Redesigning a minibinder against Corynebacterium barstar

The surface that this minibinder covered on Corynebacterium barstar combined acidic helical residues, a patch of aromatic side chains, and loops with backbone groups available for hydrogen bonding. The 81-residue binder met it mainly with its strands and its C-terminal helix.

Target sequence: MSVGRAYVAFDLDQVPHGDIQDFLHWFDLAAEFDDDSGTTTPELTRWYEALRAQYQPTPGWDGTKYFVARDFVWARISDAAAEDTARQLARELGVGFYITGDSTIKVELPDGTVIA

Starting binder: QPPRYYVRADAEPVGGKLVVRVVINDEDGRVVADVTKSGIDPDNPDGPLSIDLSSVPEALRARVLDIAKRARRRTLKMLNN

Co-folded model of the target and the binder:
Amino acid sequence: MSVGRAYVAFDLDQVPHGDIQDFLHWFDLAAEFDDDSGTTTPELTRWYEALRAQYQPTPGWDGTKYFVARDFVWARISDAAAEDTARQLARELGVGFYITGDSTIKVELPDGTVIA
Amino acid sequence: QPPRYYVRADAEPVGGKLVVRVVINDEDGRVVADVTKSGIDPDNPDGPLSIDLSSVPEALRARVLDIAKRARRRTLKMLNN
Repeated sequence: MSVGRAYVAFDLDQVPHGDIQDFLHWFDLAAEFDDDSGTTTPELTRWYEALRAQYQPTPGWDGTKYFVARDFVWARISDAAAEDTARQLARELGVGFYITGDSTIKVELPDGTVIA
Repeated sequence: QPPRYYVRADAEPVGGKLVVRVVINDEDGRVVADVTKSGIDPDNPDGPLSIDLSSVPEALRARVLDIAKRARRRTLKMLNN
């Protein structure tokens, strides 16, 4: 059973990612306290815009939604095909990739390194 | 030395209410607890969270409850933005 599945791309320069607990601690704080300013790094902007173009936001709580913060973008996308697209875009754009709500806790770096 | 656990909670909307799931892994990645609470009121993000933690190691229950409450709060923030 999958609860809270969302795709997170994040800026490798600003986000701790050498240890999975440090990443999870950062994300817990960032998700609570950062603003959906709509402004982020150029790479994360490209990730967001490419995903949004293919997976348009939809109304309602259970729709496709985006949260764009300074150091990360969070994307809840109803279409399960979006996972491979989001992962591949993160690799191409040189940003970190994380899936909330997945049974496996890991961060994927664009060089193929997995932090778990 | 005490065992190291990885605790995570996630939430999502289902039928106008929230569902929260907590998963705890040990250092080897094995799931040691996997608990879900449904029917959570979205209009009371700071209220009590009644979740059955009897399968969660006693030493972790306070931490797990705090993490679950934070998942509820942040998810409502992200969904309402």

All structures and effects on binding were computed rather than measured, each outcome reflecting how favorable the predicted interface looked. Each design was made by mutating the best binder so far, called the parent, beginning with the starting sequence.

1. The first design combined E12->S, V19->T and M78->I. Binder E12 had rested on target V3 and G4, hydrogen bonding to the G4 backbone, and binder V19 had also touched V3. On the binder's helix, M78 had lain against target A31, F67, F72 and W74. Carrying these mutations, the modelled complex appeared less stable than the parent, which was retained. The binder could not be placed reliably, so the loss could not be traced to any one mutation or contact.

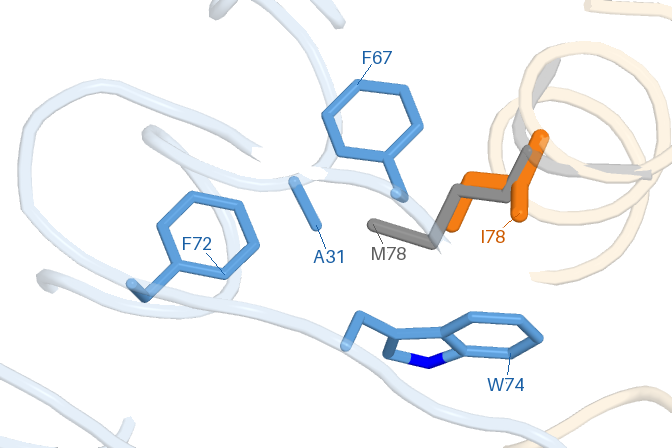
M78->I beside target A31, F67, F72 and W74, with the old side chain gray, the new one orange and target residues blue. Only one of the repeated predictions is pictured each time, with dashes for its possible hydrogen bonds; the text counts only contacts that most of the models share.

2. E12->V replaced only the first-strand glutamate that had contacted target V3 and G4. Relative to the parent, it was predicted to be detrimental to binding and was dropped. No dependable arrangement of the complex emerged, leaving no contacts to explain the result.

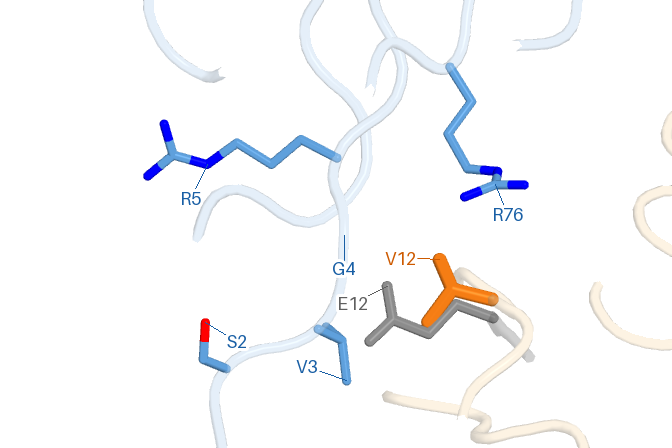
E12->V with target S2, V3, G4, R5 and R76.

3. I24->A shortened a residue of the binder's second strand that had made no lasting contact with the target. Predicted binding was preserved, and the parent was unchanged. Alanine made no lasting contact either, which suggested that the interface had little need of the larger side chain.

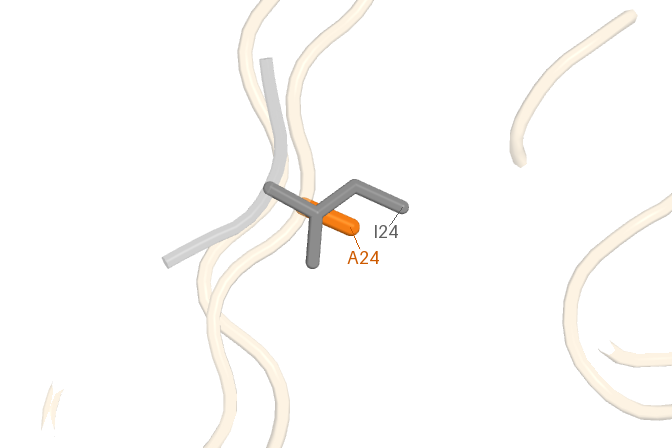
I24->A, with no target residue near enough to be shown.

4. E12->Y put an aromatic ring where glutamate had touched target V3 and G4. Relative to the parent, it made the computed interaction neither stronger nor weaker and was not kept. Tyrosine lay against G4 without the backbone hydrogen bond. Binder V19 and R21 lost contact with target V3, and R21 also lost its hydrogen bond to the backbone of target M1. These contacts with the target's N-terminus seemed dispensable or replaceable.

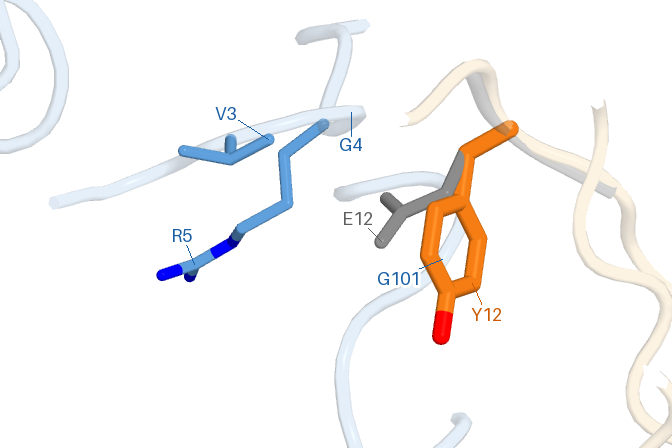
E12->Y near target V3, G4, R5 and G101, with the old binder superimposed on the new pose.

5. R8->N, D10->L and K17->W were made together. Binder R8 had touched target I105 and hydrogen bonded to the backbone of target D102. Binder D10 had rested on target T100 and G101, bonding to the G101 backbone, while binder K17 had grazed target W61. With these mutations, predicted affinity fell, and the parent stood. The binder had no reliable position on the target. Placing leucine against polar backbone may have been costly, but its effect could not be separated from the others.

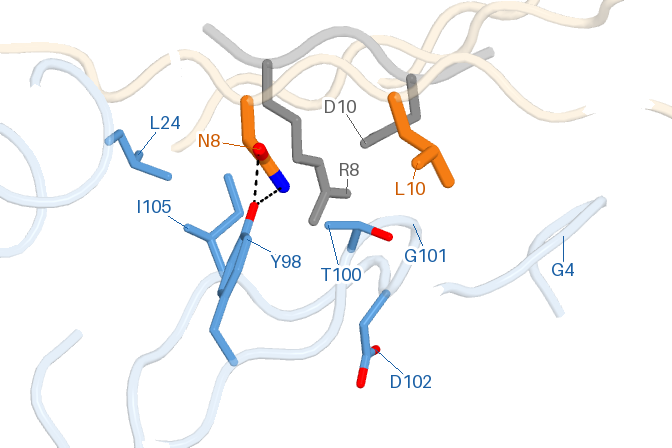
R8->N and D10->L with target Y98, T100, G101, D102 and I105.

6. R8->D reversed the charge of the residue that had reached target D102 and I105. Carrying it, the modelled complex appeared as stable as the parent, which remained in place. Aspartate still touched I105 and hydrogen bonded to target Y98. Binder D10 switched its hydrogen bond from the backbone of target G101 to target T100, binder V23 met target S103, and binder R21 lost its bond to target M1. The positive charge was apparently unnecessary, and gains and losses may have balanced.

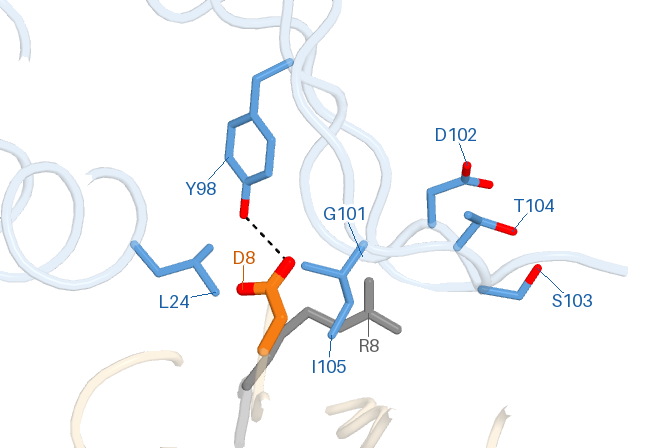
R8->D with target Y98, D102, S103 and I105.

7. E12->S, this time alone, shortened the side chain that had lain against target V3 and G4. It was predicted to be neutral for binding and was not adopted. Serine kept the V3 contact and the hydrogen bond to the G4 backbone, although binder R21 lost its bond to target M1. The loss in design 1 therefore probably arose from V19->T, M78->I or the combination of mutations.

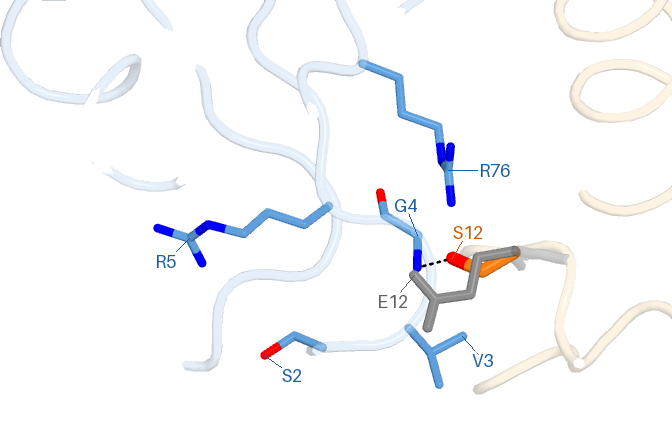
E12->S with target S2, V3, G4, R5 and R76.

8. R8->A left only a methyl group where arginine had touched target I105 and bonded to the backbone of target D102. Predicted binding was greatly improved, and this design became the parent. Alanine kept the I105 contact, binder R21 and V23 came against target S103, and binder D10 hydrogen bonded to target T100 in place of G101. Binder V19 lost target V3, and binder R21 lost target M1. A small nonpolar side chain probably let the strands settle against the target loop. Aspartate had produced similar shifts, but may have paid a price for holding a charge beside I105.

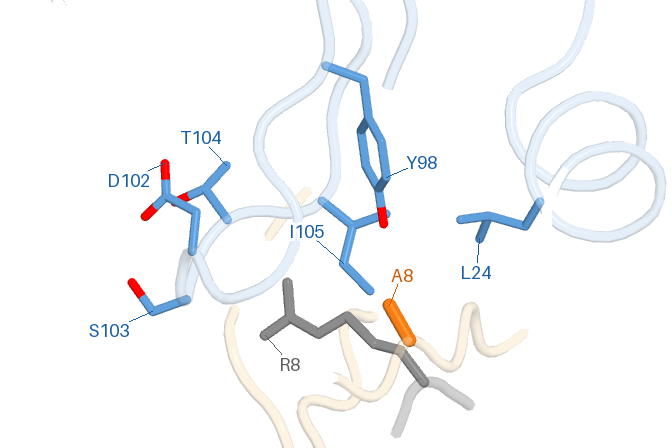
R8->A with target L24, Y98, D102, S103 and I105.

9. E12->V was tried on the new parent, in which the glutamate touched target V3 and G4. It made the predicted interaction neither stronger nor weaker and was not retained. Valine contacted V3, while target R76 gained a salt bridge with binder D10 and a hydrogen bond with the backbone of binder A11. On the helix, binder R73 gained contact with target E32, but binder K77 and M78 lost target A31, and M78 also lost target F72. The contrast with design 2 suggested that this mutation's effect depended on its surroundings.

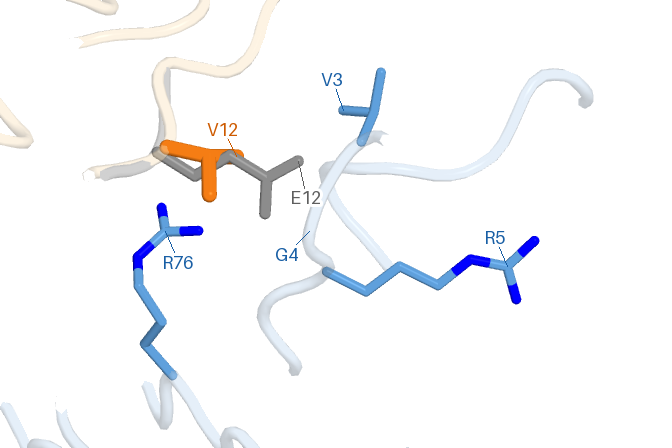
E12->V with target V3, G4, R5 and R76.

10. R73->H changed a helix residue that only brushed target E32 in this parent. With it, computed affinity stayed where it was, and the parent was kept. Histidine made no persistent target contact, while binder R74 gained one with target F27. The arginine had probably contributed little in this setting.

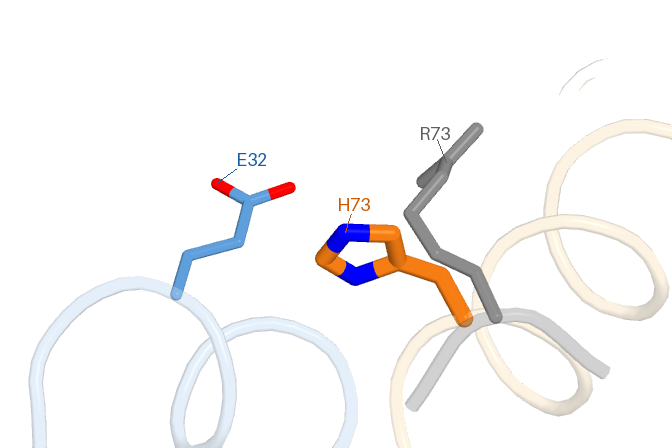
R73->H beside target E32.

11. V22->T, I24->A and L76->I were combined. Neither V22 nor I24, on the binder's second strand, had consistently touched the target, whereas L76 on its helix had leaned on target W61. Carrying these mutations, the modelled complex appeared more stable than the parent, and all three were carried forward. Binder T22 and I76 made no regular target contact, and binder A24 just reached target I105. Target R76 gained a salt bridge with binder D10 and a hydrogen bond with the backbone of binder A11, and binder R70 settled against target D28. The benefit was probably indirect, through an adjusted fit, and could not be assigned to one mutation.

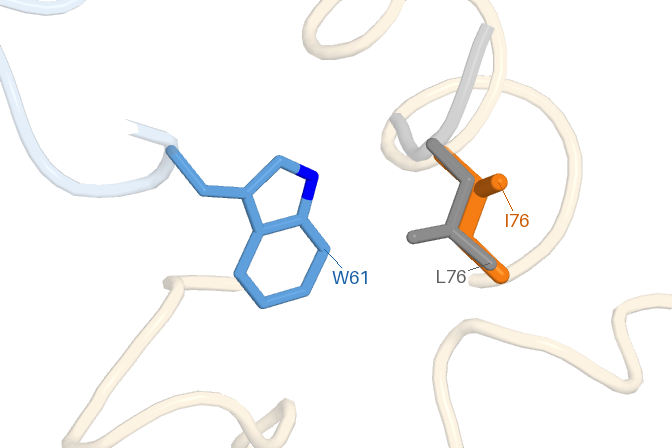
L76->I beside target W61.

12. R21->Y replaced a second-strand arginine that had touched target V3 and S103 and hydrogen bonded to the backbone of target G101. It was predicted to be strongly detrimental to binding and was discarded. Tyrosine only skimmed V3 and G101, and binder V31 lost its contact with S103. The rigid ring probably could not reproduce the reach and flexibility that let arginine donate a hydrogen bond to the loop backbone.

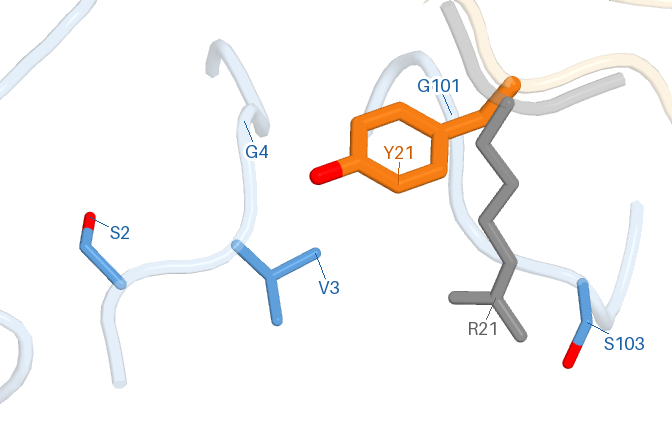
R21->Y with target V3, G4, G101 and S103.

13. L18->V shortened a second-strand residue that had rested on target W61. Predicted binding was impaired, so leucine stayed. Valine still touched W61, and binder E12 gained a salt bridge with target R76. These contacts did not explain the loss, although the shorter side chain may have covered the tryptophan ring less well.

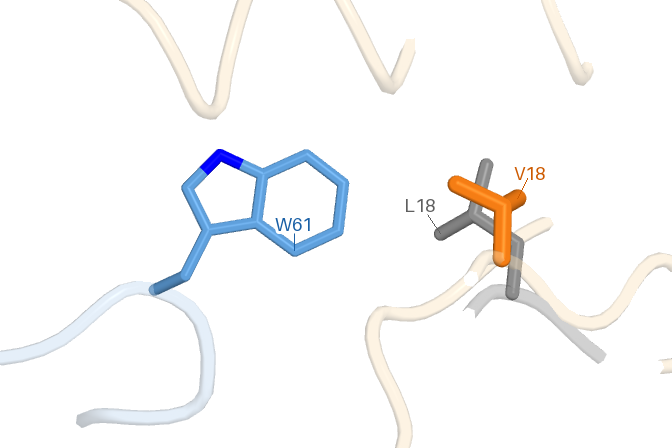
L18->V beside target W61.

14. N81->S altered the binder's last residue, which had lain against target D36 and F67. Relative to the parent, it made the predicted interaction stronger and was carried forward. Serine kept both contacts, hydrogen bonded to D36, and bonded through its backbone to target K65. Binder R70 lost its packing against target D28 and its salt bridge with target E32, and binder M78 lost target F72. The smaller polar residue probably anchored the chain end well enough to outweigh these losses.

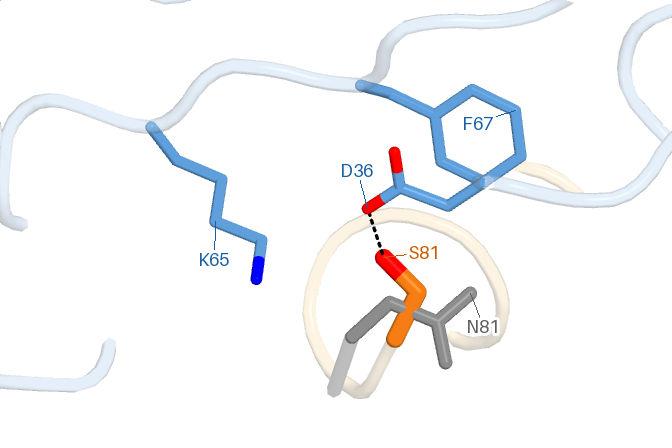
N81->S with target D36, K65 and F67.

15. E12->Y, N25->D and S81->Q came together. Binder E12 had contacted target V3 and G4, and binder N25 had hydrogen bonded to the backbones of target S103 and I105. Binder S81 had engaged target D36, K65 and F67. With these mutations, predicted affinity fell, and the parent was retained. Tyrosine lost the hydrogen bond to G4, aspartate lost the one to S103, and glutamine kept only F67. Binder P13, V23 and V31 also lost contacts, although binder R70 and M78 regained theirs. The missing hydrogen bonds offered a plausible cause, but no single mutation could be blamed.

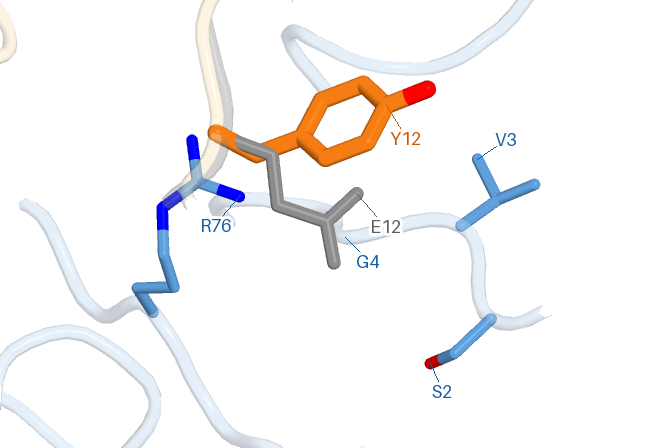
E12->Y with target S2, V3, G4 and R76.

16. N25->H replaced the asparagine that had bridged the backbones of target S103 and I105. Carrying it, the modelled complex appeared much less stable than the parent, and it was rejected. Histidine kept the bond to S103 and touched target T104 and I105, but no longer bonded to the I105 backbone. Binder V23 lost I105, and binder V31 lost S103. The compact amide, able to donate and accept hydrogen bonds, probably matched this backbone in a way the bulkier ring could not.

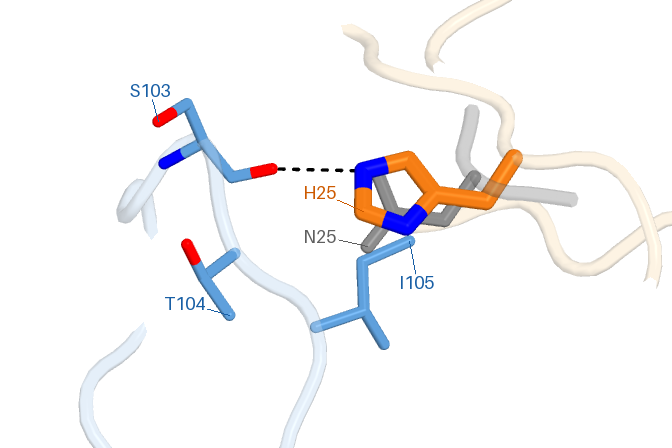
N25->H with target S103, T104 and I105.

17. Y5->F, D10->E and R63->L were combined. Binder Y5 and R63 had only grazed target Q21, while binder D10 had touched target T100 and G101 and hydrogen bonded to T100. The set was predicted to be strongly detrimental to binding and was not kept. Phenylalanine still grazed Q21, leucine made no lasting contact, and glutamate retained the aspartate's contacts. The contacts thus did not explain so large a loss, and no mutation was isolated as its cause.

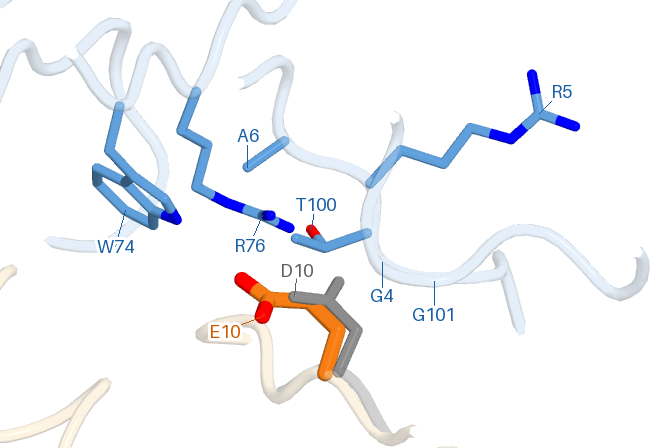
D10->E with target G4, W74, R76, T100 and G101.

The best binder overall was design 14, carrying R8->A, V22->T, I24->A, L76->I and N81->S. It was predicted to bind far better than the starting binder, and its interface was modelled with confidence.

Final binder: QPPRYYVAADAEPVGGKLVVRTVANDEDGRVVADVTKSGIDPDNPDGPLSIDLSSVPEALRARVLDIAKRARRRTIKMLNS

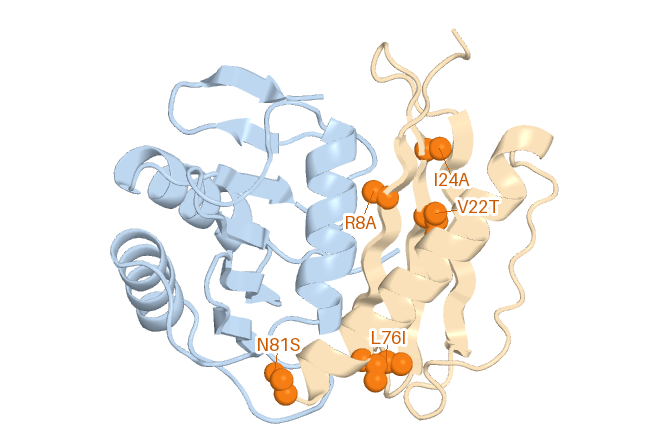
The final complex, with the target pale blue, the binder pale orange and the side chains that differ from the start as orange spheres.

The predictions favored a close fit between the binder's strands and the target loop from T100 to I105. This meant a small nonpolar residue at binder position 8, with arginine at 21 and asparagine at 25 to hydrogen bond to the loop backbone. Tyrosine at 21 and histidine at 25 were strongly disfavored. Aspartate seemed the prudent choice at 10, although it was replaced only alongside other mutations. Position 12 was more tolerant, but no substitution there improved predicted binding.

Elsewhere, the predictions favored leucine over valine at binder position 18, against target W61, and a small hydrogen-bonding serine at 81, beside target D36 and K65. Binder T22, A24 and I76 were favored only as a set. The best model also placed hydrophobic binder M78 and L79 on the target's aromatic patch of W61, F67 and W74, and basic binder R73, R74 and K77 along the acidic stretch around target D28 and E32. Keeping those helix residues rested mainly on their modelled contacts, since only R73 was mutated alone, and it tolerated histidine.